# Side-chain substitutions at a minibinder interface with CheW

An arginine projects from a helix at one end of the binding site on CheW, a chemotaxis protein from Pseudomonadota. The site continues along the alanines and leucines of that helix and onto neighbouring strands.

Target sequence: MMNALVQTDGRRAAPALASAQQLIAEKAQYLTFMLGGEVFAIGILAIKEIIEYRGLTEVPMMPDCIRGVINLRGAVVPVMDLSARFGKHASEIGKRTCIVIVEVDTGEERQDIGVIVDAVNAVLEIAASEIEPPPAFGARIRTDFIQGMGKVDGKFVILLNVNHVLSVDEVGVLAEMGASVQASQAAAASA

Starting minibinder, 87 residues: NEELLREFYRELVRMFKNFIKKYDFDIEYSSDDELIEKMLSELREIRKPLGNPSLEEIRRRVRLWKLEDEVKKLVKKYERKLREAAQ

Computed backbone of the complex, before any changes:
Amino acid sequence: MMNALVQTDGRRAAPALASAQQLIAEKAQYLTFMLGGEVFAIGILAIKEIIEYRGLTEVPMMPDCIRGVINLRGAVVPVMDLSARFGKHASEIGKRTCIVIVEVDTGEERQDIGVIVDAVNAVLEIAASEIEPPPAFGARIRTDFIQGMGKVDGKFVILLNVNHVLSVDEVGVLAEMGASVQASQAAAASA
Amino acid sequence: NEELLREFYRELVRMFKNFIKKYDFDIEYSSDDELIEKMLSELREIRKPLGNPSLEEIRRRVRLWKLEDEVKKLVKKYERKLREAAQ
Repeated sequence: MMNALVQTDGRRAAPALASAQQLIAEKAQYLTFMLGGEVFAIGILAIKEIIEYRGLTEVPMMPDCIRGVINLRGAVVPVMDLSARFGKHASEIGKRTCIVIVEVDTGEERQDIGVIVDAVNAVLEIAASEIEPPPAFGARIRTDFIQGMGKVDGKFVILLNVNHVLSVDEVGVLAEMGASVQASQAAAASA
Repeated sequence: NEELLREFYRELVRMFKNFIKKYDFDIEYSSDDELIEKMLSELREIRKPLGNPSLEEIRRRVRLWKLEDEVKKLVKKYERKLREAAQ
């Protein structure tokens, strides 16, 4: 053993950088999920966590698409019913229902939001060349919610733009309500 | 520039140790060099398709893709620093 005492982690520093430089991903990764019998996708980099649905706490005076809040390791996270946001019936909770935690960034605010989905399916890559613009006609949901249409195995999957599913004002309300709930819980704990 | 490369190495080790602790990630290692080798190997594997994955396999893949993004940001940071030091 020649250099355990001479060893510096730095003698491996140049190979470490070179090896890390080879991590070039040209294709974006997406989580696919079911909602109302249809397949949608969200970019992986927006996702913070995926948890099983185990109920939520209703909170008054929330935007219409927000069903309540959950406690995620001490943080209060509002939960959006994406079906309701699309103008459809409220989601029905089943055995495979999950909450996908995403960070919504409006440029002015950042807010972690849970999104109720009927089931998560897969993680897959979609090349930019396989993504078509949102449809100009016939879209069943608002086109500003759509990042694009990804072609997967001969079928199109709607790629959602998570930053557009809530308005700037809605994100602000959720941030203020989250801070208020957090402060109330902290005060109760110290009492 | 040897010092910048050592800084990158230390930052990368810290990033991987924090990741393992945060998610109780199942990797055993006996040195920082082995940690880096194993974690970069894991990140290279995230491009392979998952066939009929469980929820846990999906969660694991999501975490690794986000880690890869952080590694890329760190690489770009030090590539810039190395270029500036060479001027």

All structures and effects described here are computed, not measured by experiment.

## The target helix and the adjacent strand

Design 1 carries L43F in binder helix 2, which presumably leaves binding on par with the running best, here the starting sequence. Both side chains rest against target Leu23, so the ring finds no new partner, while binder Ile36 and Leu40 lose touch with target Ala16 and Ala20, respectively. Leucine is retained.

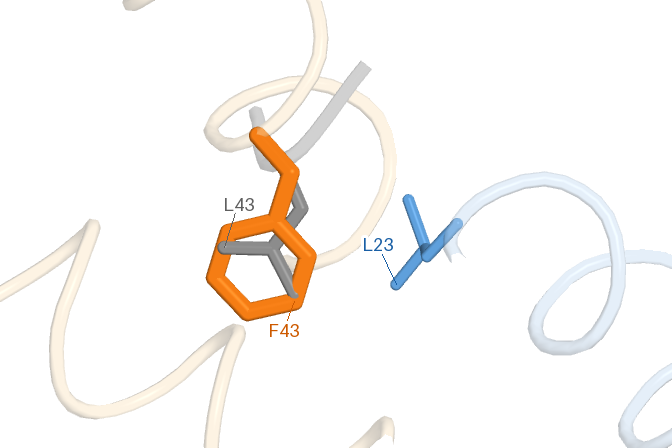
L43F beside target Leu23, with the old side chain in gray, the new one in orange and the target in blue. Throughout, dashed lines are the polar contacts of just the one model drawn; the description keeps to bonds found in a majority of the models.

In design 2, with R59E in helix 3, predicted binding drops. Binder Arg59 lies against target Ile50 and hydrogen-bonds to its backbone, whereas glutamate only grazes target Glu49. Losing a hydrogen-bond donor and bringing like charges together probably both contribute, and the arginine stays.

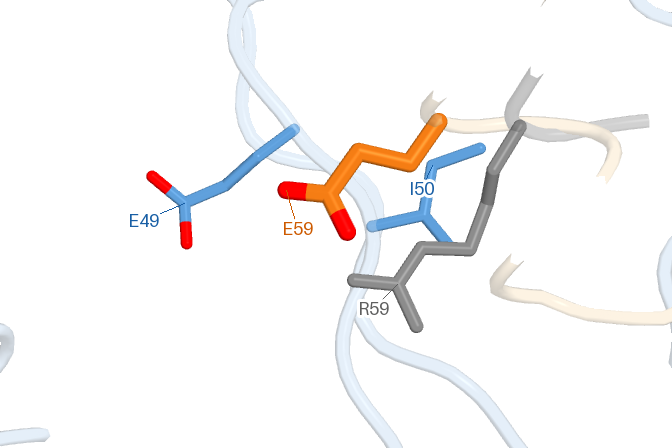
R59E with target Glu49 and Ile50.

Design 3, the E68L variant in helix 3, is predicted to outperform the running best. Either residue contacts target Leu23, but leucine offers a nonpolar partner without placing a carboxylate against a hydrophobic surface, a plausible source of the gain. Binder Leu40 and Arg44 also close around Leu23, and binder Pro53 meets target Asn121, although binder Ile36 leaves target Ala16. E68L is carried forward.

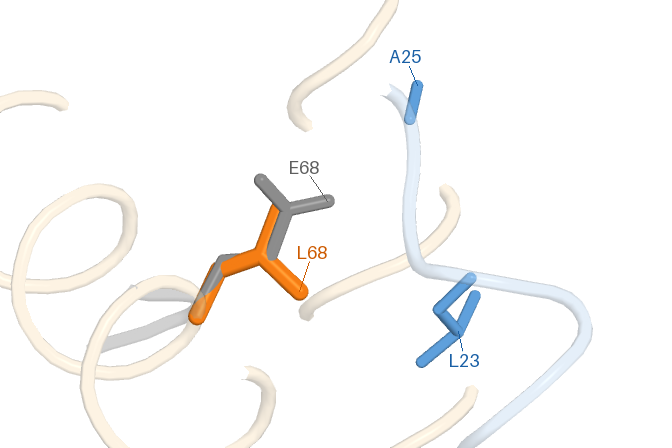
E68L with target Leu23 and Ala25.

Design 4 combines L43F with V75W in helix 3 and is modelled as a looser binder than the running best. Binder position 43 still touches target Leu23. Binder Val75 fits among target Leu17, Ala20, Gln21 and Ile24, of which tryptophan keeps only Ile24, and the hydrogen bond from binder Glu79 to target Gln21 disappears. Because L43F alone is neutral in the starting background, the bulky indole is the likelier cause. Neither substitution is kept.

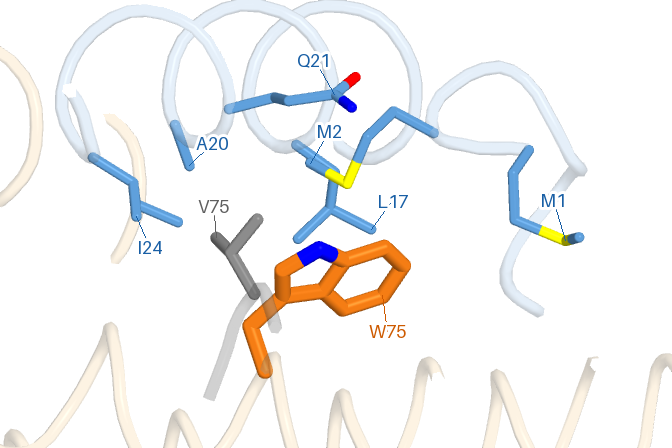
V75W with target Leu17, Ala20, Gln21 and Ile24, alongside Met1 and Met2.

## The margins of the site

The expected effect of E37D in helix 2, design 5, is binding that is neither stronger nor weaker. Both acids form a salt bridge with target Arg12, suggesting that the shorter side chain still brings its charge within reach. The running best is unchanged.

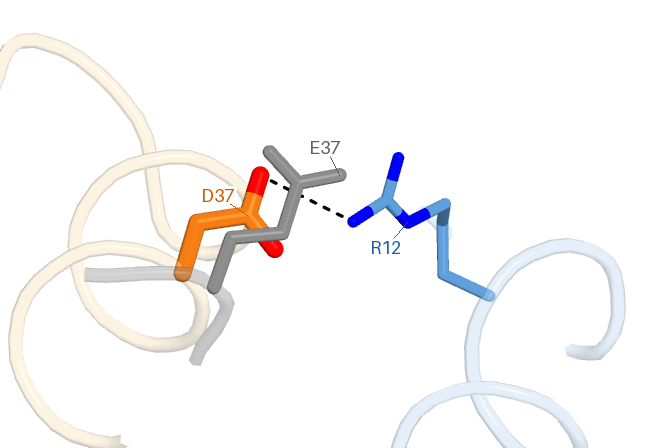
E37D with target Arg12.

For design 6, with P49Y in a binder loop, the predicted interface is about equal to that of the running best. Proline just brushes target Val123, while tyrosine lies against target Ala122 and Leu124. Elsewhere, binder Val75 loses target Ile24. The added peripheral contact brings no evident net benefit, and proline stays.

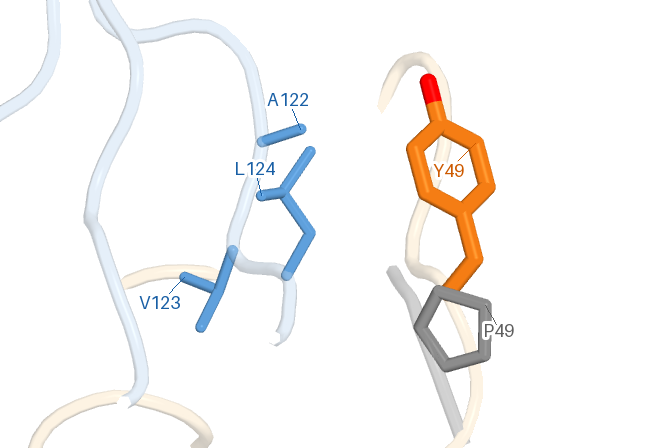
P49Y with target Ala122, Val123 and Leu124.

## Along binder helix 3

Design 7 pairs R6K in helix 1 with I58T in helix 3 and is predicted to bind on par with the running best. Binder Arg6 scarcely reaches target Ala13, whereas lysine lies along target Thr8, Asp9 and Gly10. The smaller, more polar threonine keeps target Val120 but gives up Leu31 and Val123. A gain may offset a loss, or both may matter little. Neither is adopted.

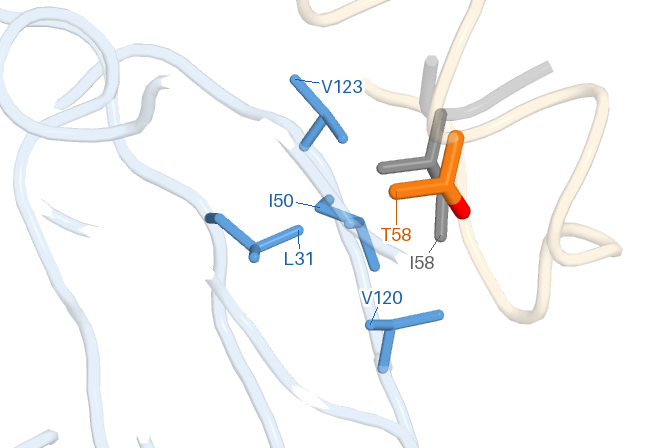
I58T with target Leu31, Ile50, Val120 and Val123.

Given L55I and R61H, both in helix 3, the computed binding of design 8 stays level. Isoleucine preserves leucine's contacts with target Ile50, Glu52 and Cys98, as befits a side chain of the same size. Histidine keeps arginine's contact with target Val123 and adds a hydrogen bond to target Gln29. A backbone hydrogen bond also joins binder Asn52 to target Asn121. The cost of shedding water may cancel these polar gains, and the pair is set aside.

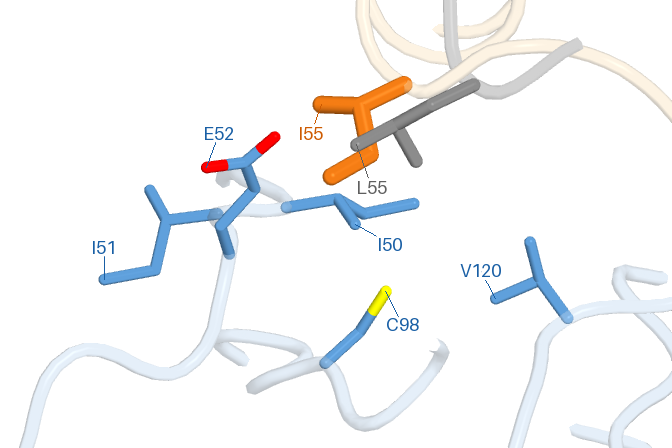
L55I with target Ile50, Ile51, Glu52, Cys98 and Val120.

Design 9, the V75F variant, is predicted to underperform the running best. The ring still reaches target Leu17, Gln21 and Ile24, but not Ala20. As in the tryptophan design, binder Glu79 loses its hydrogen bond to target Gln21, and binder Leu5 parts from target Ala14. The shared pattern suggests that a large side chain here disturbs the seating of the target helix. Valine remains.

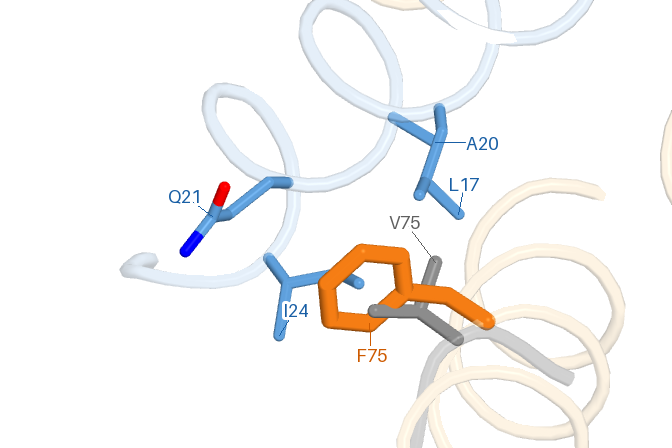
V75F with target Leu17, Ala20, Gln21 and Ile24.

## Binder helix 2 and its flanking loops

Design 10 carries L43E and P49I and is modelled as a far looser binder than the running best. Beforehand, binder Leu43 rests on target Leu23 and binder Pro49 skims target Val123. The variant cannot be placed reliably on the target, so no new contacts are available to explain the result. A charge beside Leu23 is a reasonable suspect, but losing the loop's rigid proline could also matter. Both substitutions are discarded.

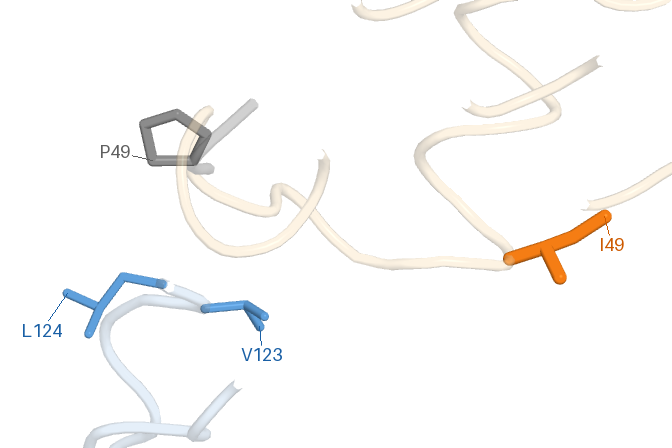
P49I, overlaid on the earlier design's pose, with target Val123 and Leu124.

The likely effect of S31L, in a binder loop in design 11, is that predicted binding neither strengthens nor weakens. Neither serine nor leucine holds a steady contact with the target, so the added hydrophobic surface appears to go unused. New contacts in the other loop, including binder Pro49 against target Leu124, make no evident difference. Serine is retained.

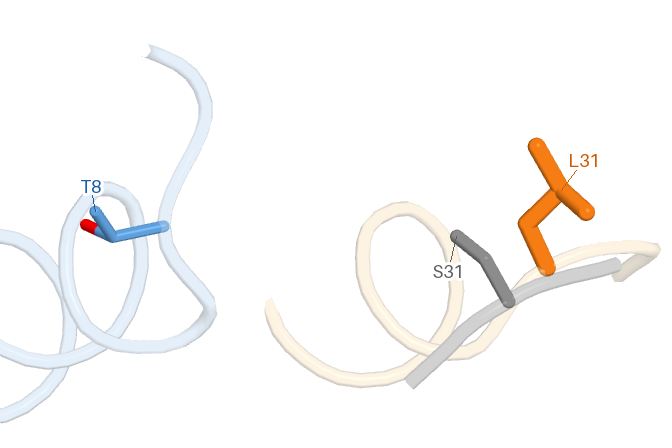
S31L with target Thr8.

## The target strands

For design 12, with L55F near the start of helix 3, the predicted interface is better than that of the running best. Phenylalanine keeps target Ile50, Glu52 and Cys98 and extends to Ile51. Nearby, binder Ile58 gains target Asn121, binder Val62 gains target Ile50, and binder Arg63 forms a salt bridge with target Glu49, although binder Arg59 loses its hydrogen bond. Broader coverage of the strand may explain the gain in this background. L55F is carried forward.

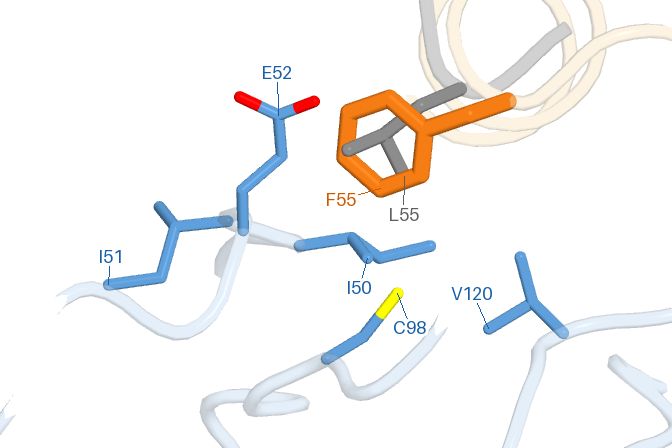
L55F with target Ile50, Ile51, Glu52, Cys98 and Val120.

In predicted binding, R47K in helix 2 makes design 13 inferior to the running best. Binder Arg47 lies against target Glu125 and forms a salt bridge with it. Lysine turns instead to target Leu23, touching it and hydrogen-bonding to its backbone. Since the charge is conserved, the reach and broad guanidinium group of arginine probably matter. Arginine stays.

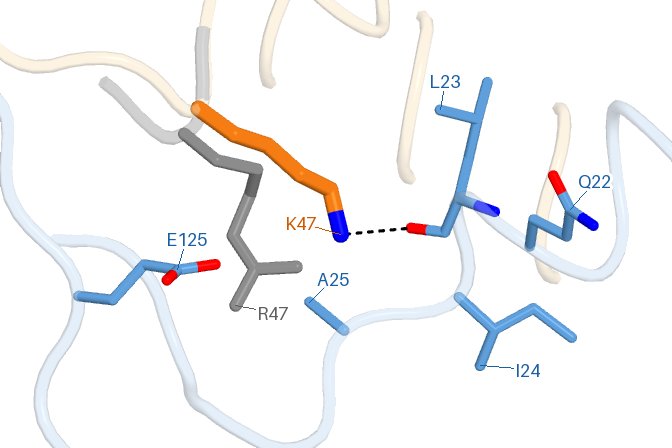
R47K with target Gln22, Leu23, Ile24, Ala25 and Glu125.

## Around target Arg12, Leu23, Leu45 and Ile50

With E37D in helix 2 and D69H in helix 3, the predicted binding of design 14 rises. In the running best, binder Glu37 no longer has a steady partner, and aspartate restores the salt bridge to target Arg12. Histidine at binder position 69 contacts target Leu45 as aspartate does, but a largely neutral ring may suit that nonpolar neighbour better. Binder Arg59 regains its hydrogen bond, while binder Leu40 and Leu43 leave target Leu23. E37D alone is neutral in design 5, but the background differs, so neither substitution can take sole credit. Both are carried forward.

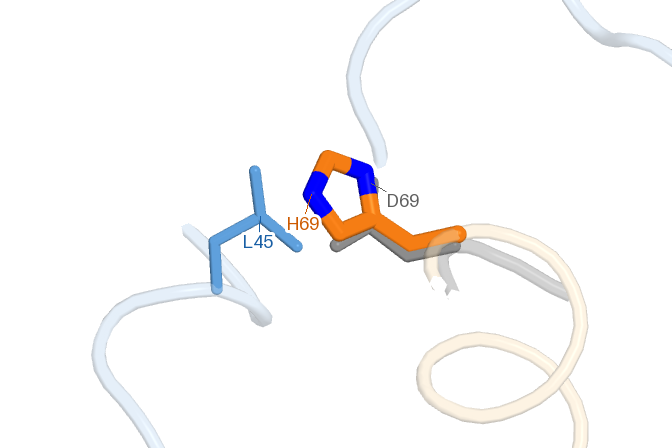
D69H with target Leu45.

Design 15, the L68E reversion, is expected to underperform the running best. Glutamate still touches target Leu23, and nearby contacts mostly change hands, with target Ile44 passing from binder Trp65 to Val62, for example. Together with design 3, this suggests that the nonpolar character of binder position 68 counts for more than contact alone. Leucine is kept.

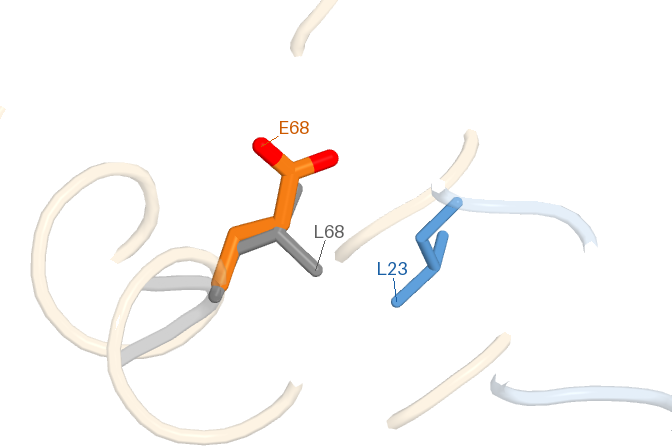
L68E with target Leu23.

Design 16 carries the F55L reversion and is modelled as binding about as tightly as the running best. Leucine holds target Glu52 and Cys98 but releases Ile50 and Ile51, while binder Arg59 settles against Ile50. The advantage of the ring in design 12 thus seems to depend on context, and the contacts do not fully explain why. Phenylalanine remains.

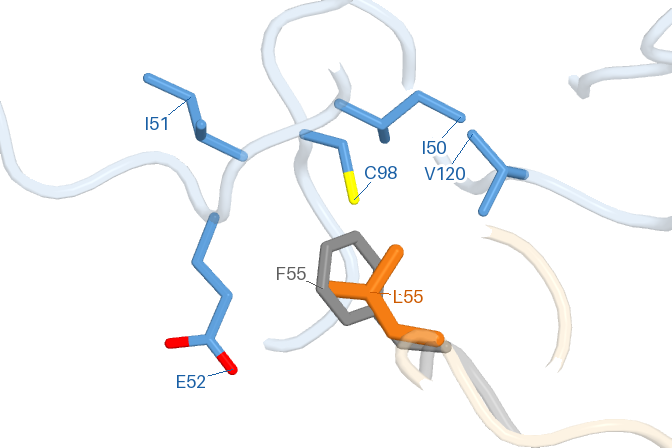
F55L with target Ile50, Ile51, Glu52, Cys98 and Val120.

The expected effect of D33Y and R44N, both in helix 2 in design 17, is weaker binding. Tyrosine still lies against target Arg12 but cannot replace the salt bridge of binder Asp33, and the bridge from binder Asp37 also disappears. Asparagine preserves the contact of binder Arg44 with target Leu23. Lost charge pairing is the more visible explanation, although the substitutions are not tested separately. Neither is kept.

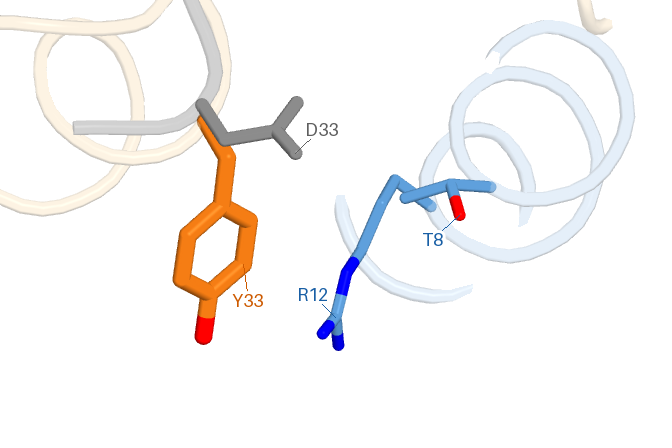
D33Y with target Thr8 and Arg12.

## The interface as a whole

The overall best is design 14, which carries E37D, L55F, E68L and D69H. It has a confidently modelled interface and is predicted to bind far better than the starting minibinder.

Final sequence: NEELLREFYRELVRMFKNFIKKYDFDIEYSSDDELIDKMLSELREIRKPLGNPSFEEIRRRVRLWKLLHEVKKLVKKYERKLREAAQ

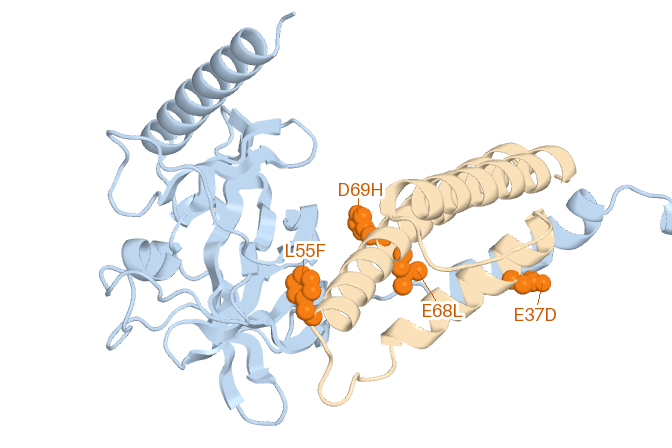
The final complex, with the target in pale blue, the binder in pale orange and the side chains that differ from the start as orange spheres.

Along the target helix, the predictions favor nonpolar side chains of moderate size: leucine at binder position 68 against target Leu23, and valine at 75 against target Leu17 and Ala20, with binder Glu79 bonding to target Gln21. Around target Arg12, they favor acids at binder positions 33 and 37.

On the strands, the predictions favor arginine at binder position 47 for target Glu125, and at 59 for the backbone of target Ile50. Binder position 55 accepts hydrophobic residues, with phenylalanine matching or exceeding leucine. Binder Ile58, Val62 and Trp65 continue this face, and binder His69 covers target Leu45, although their individual contributions are not isolated.

The predictions disfavor aromatic bulk at binder position 75, glutamate at 59 or 68, and lysine at 47. On the less certain evidence of paired substitutions, they also argue against placing an acid at 43 or removing the one at 33.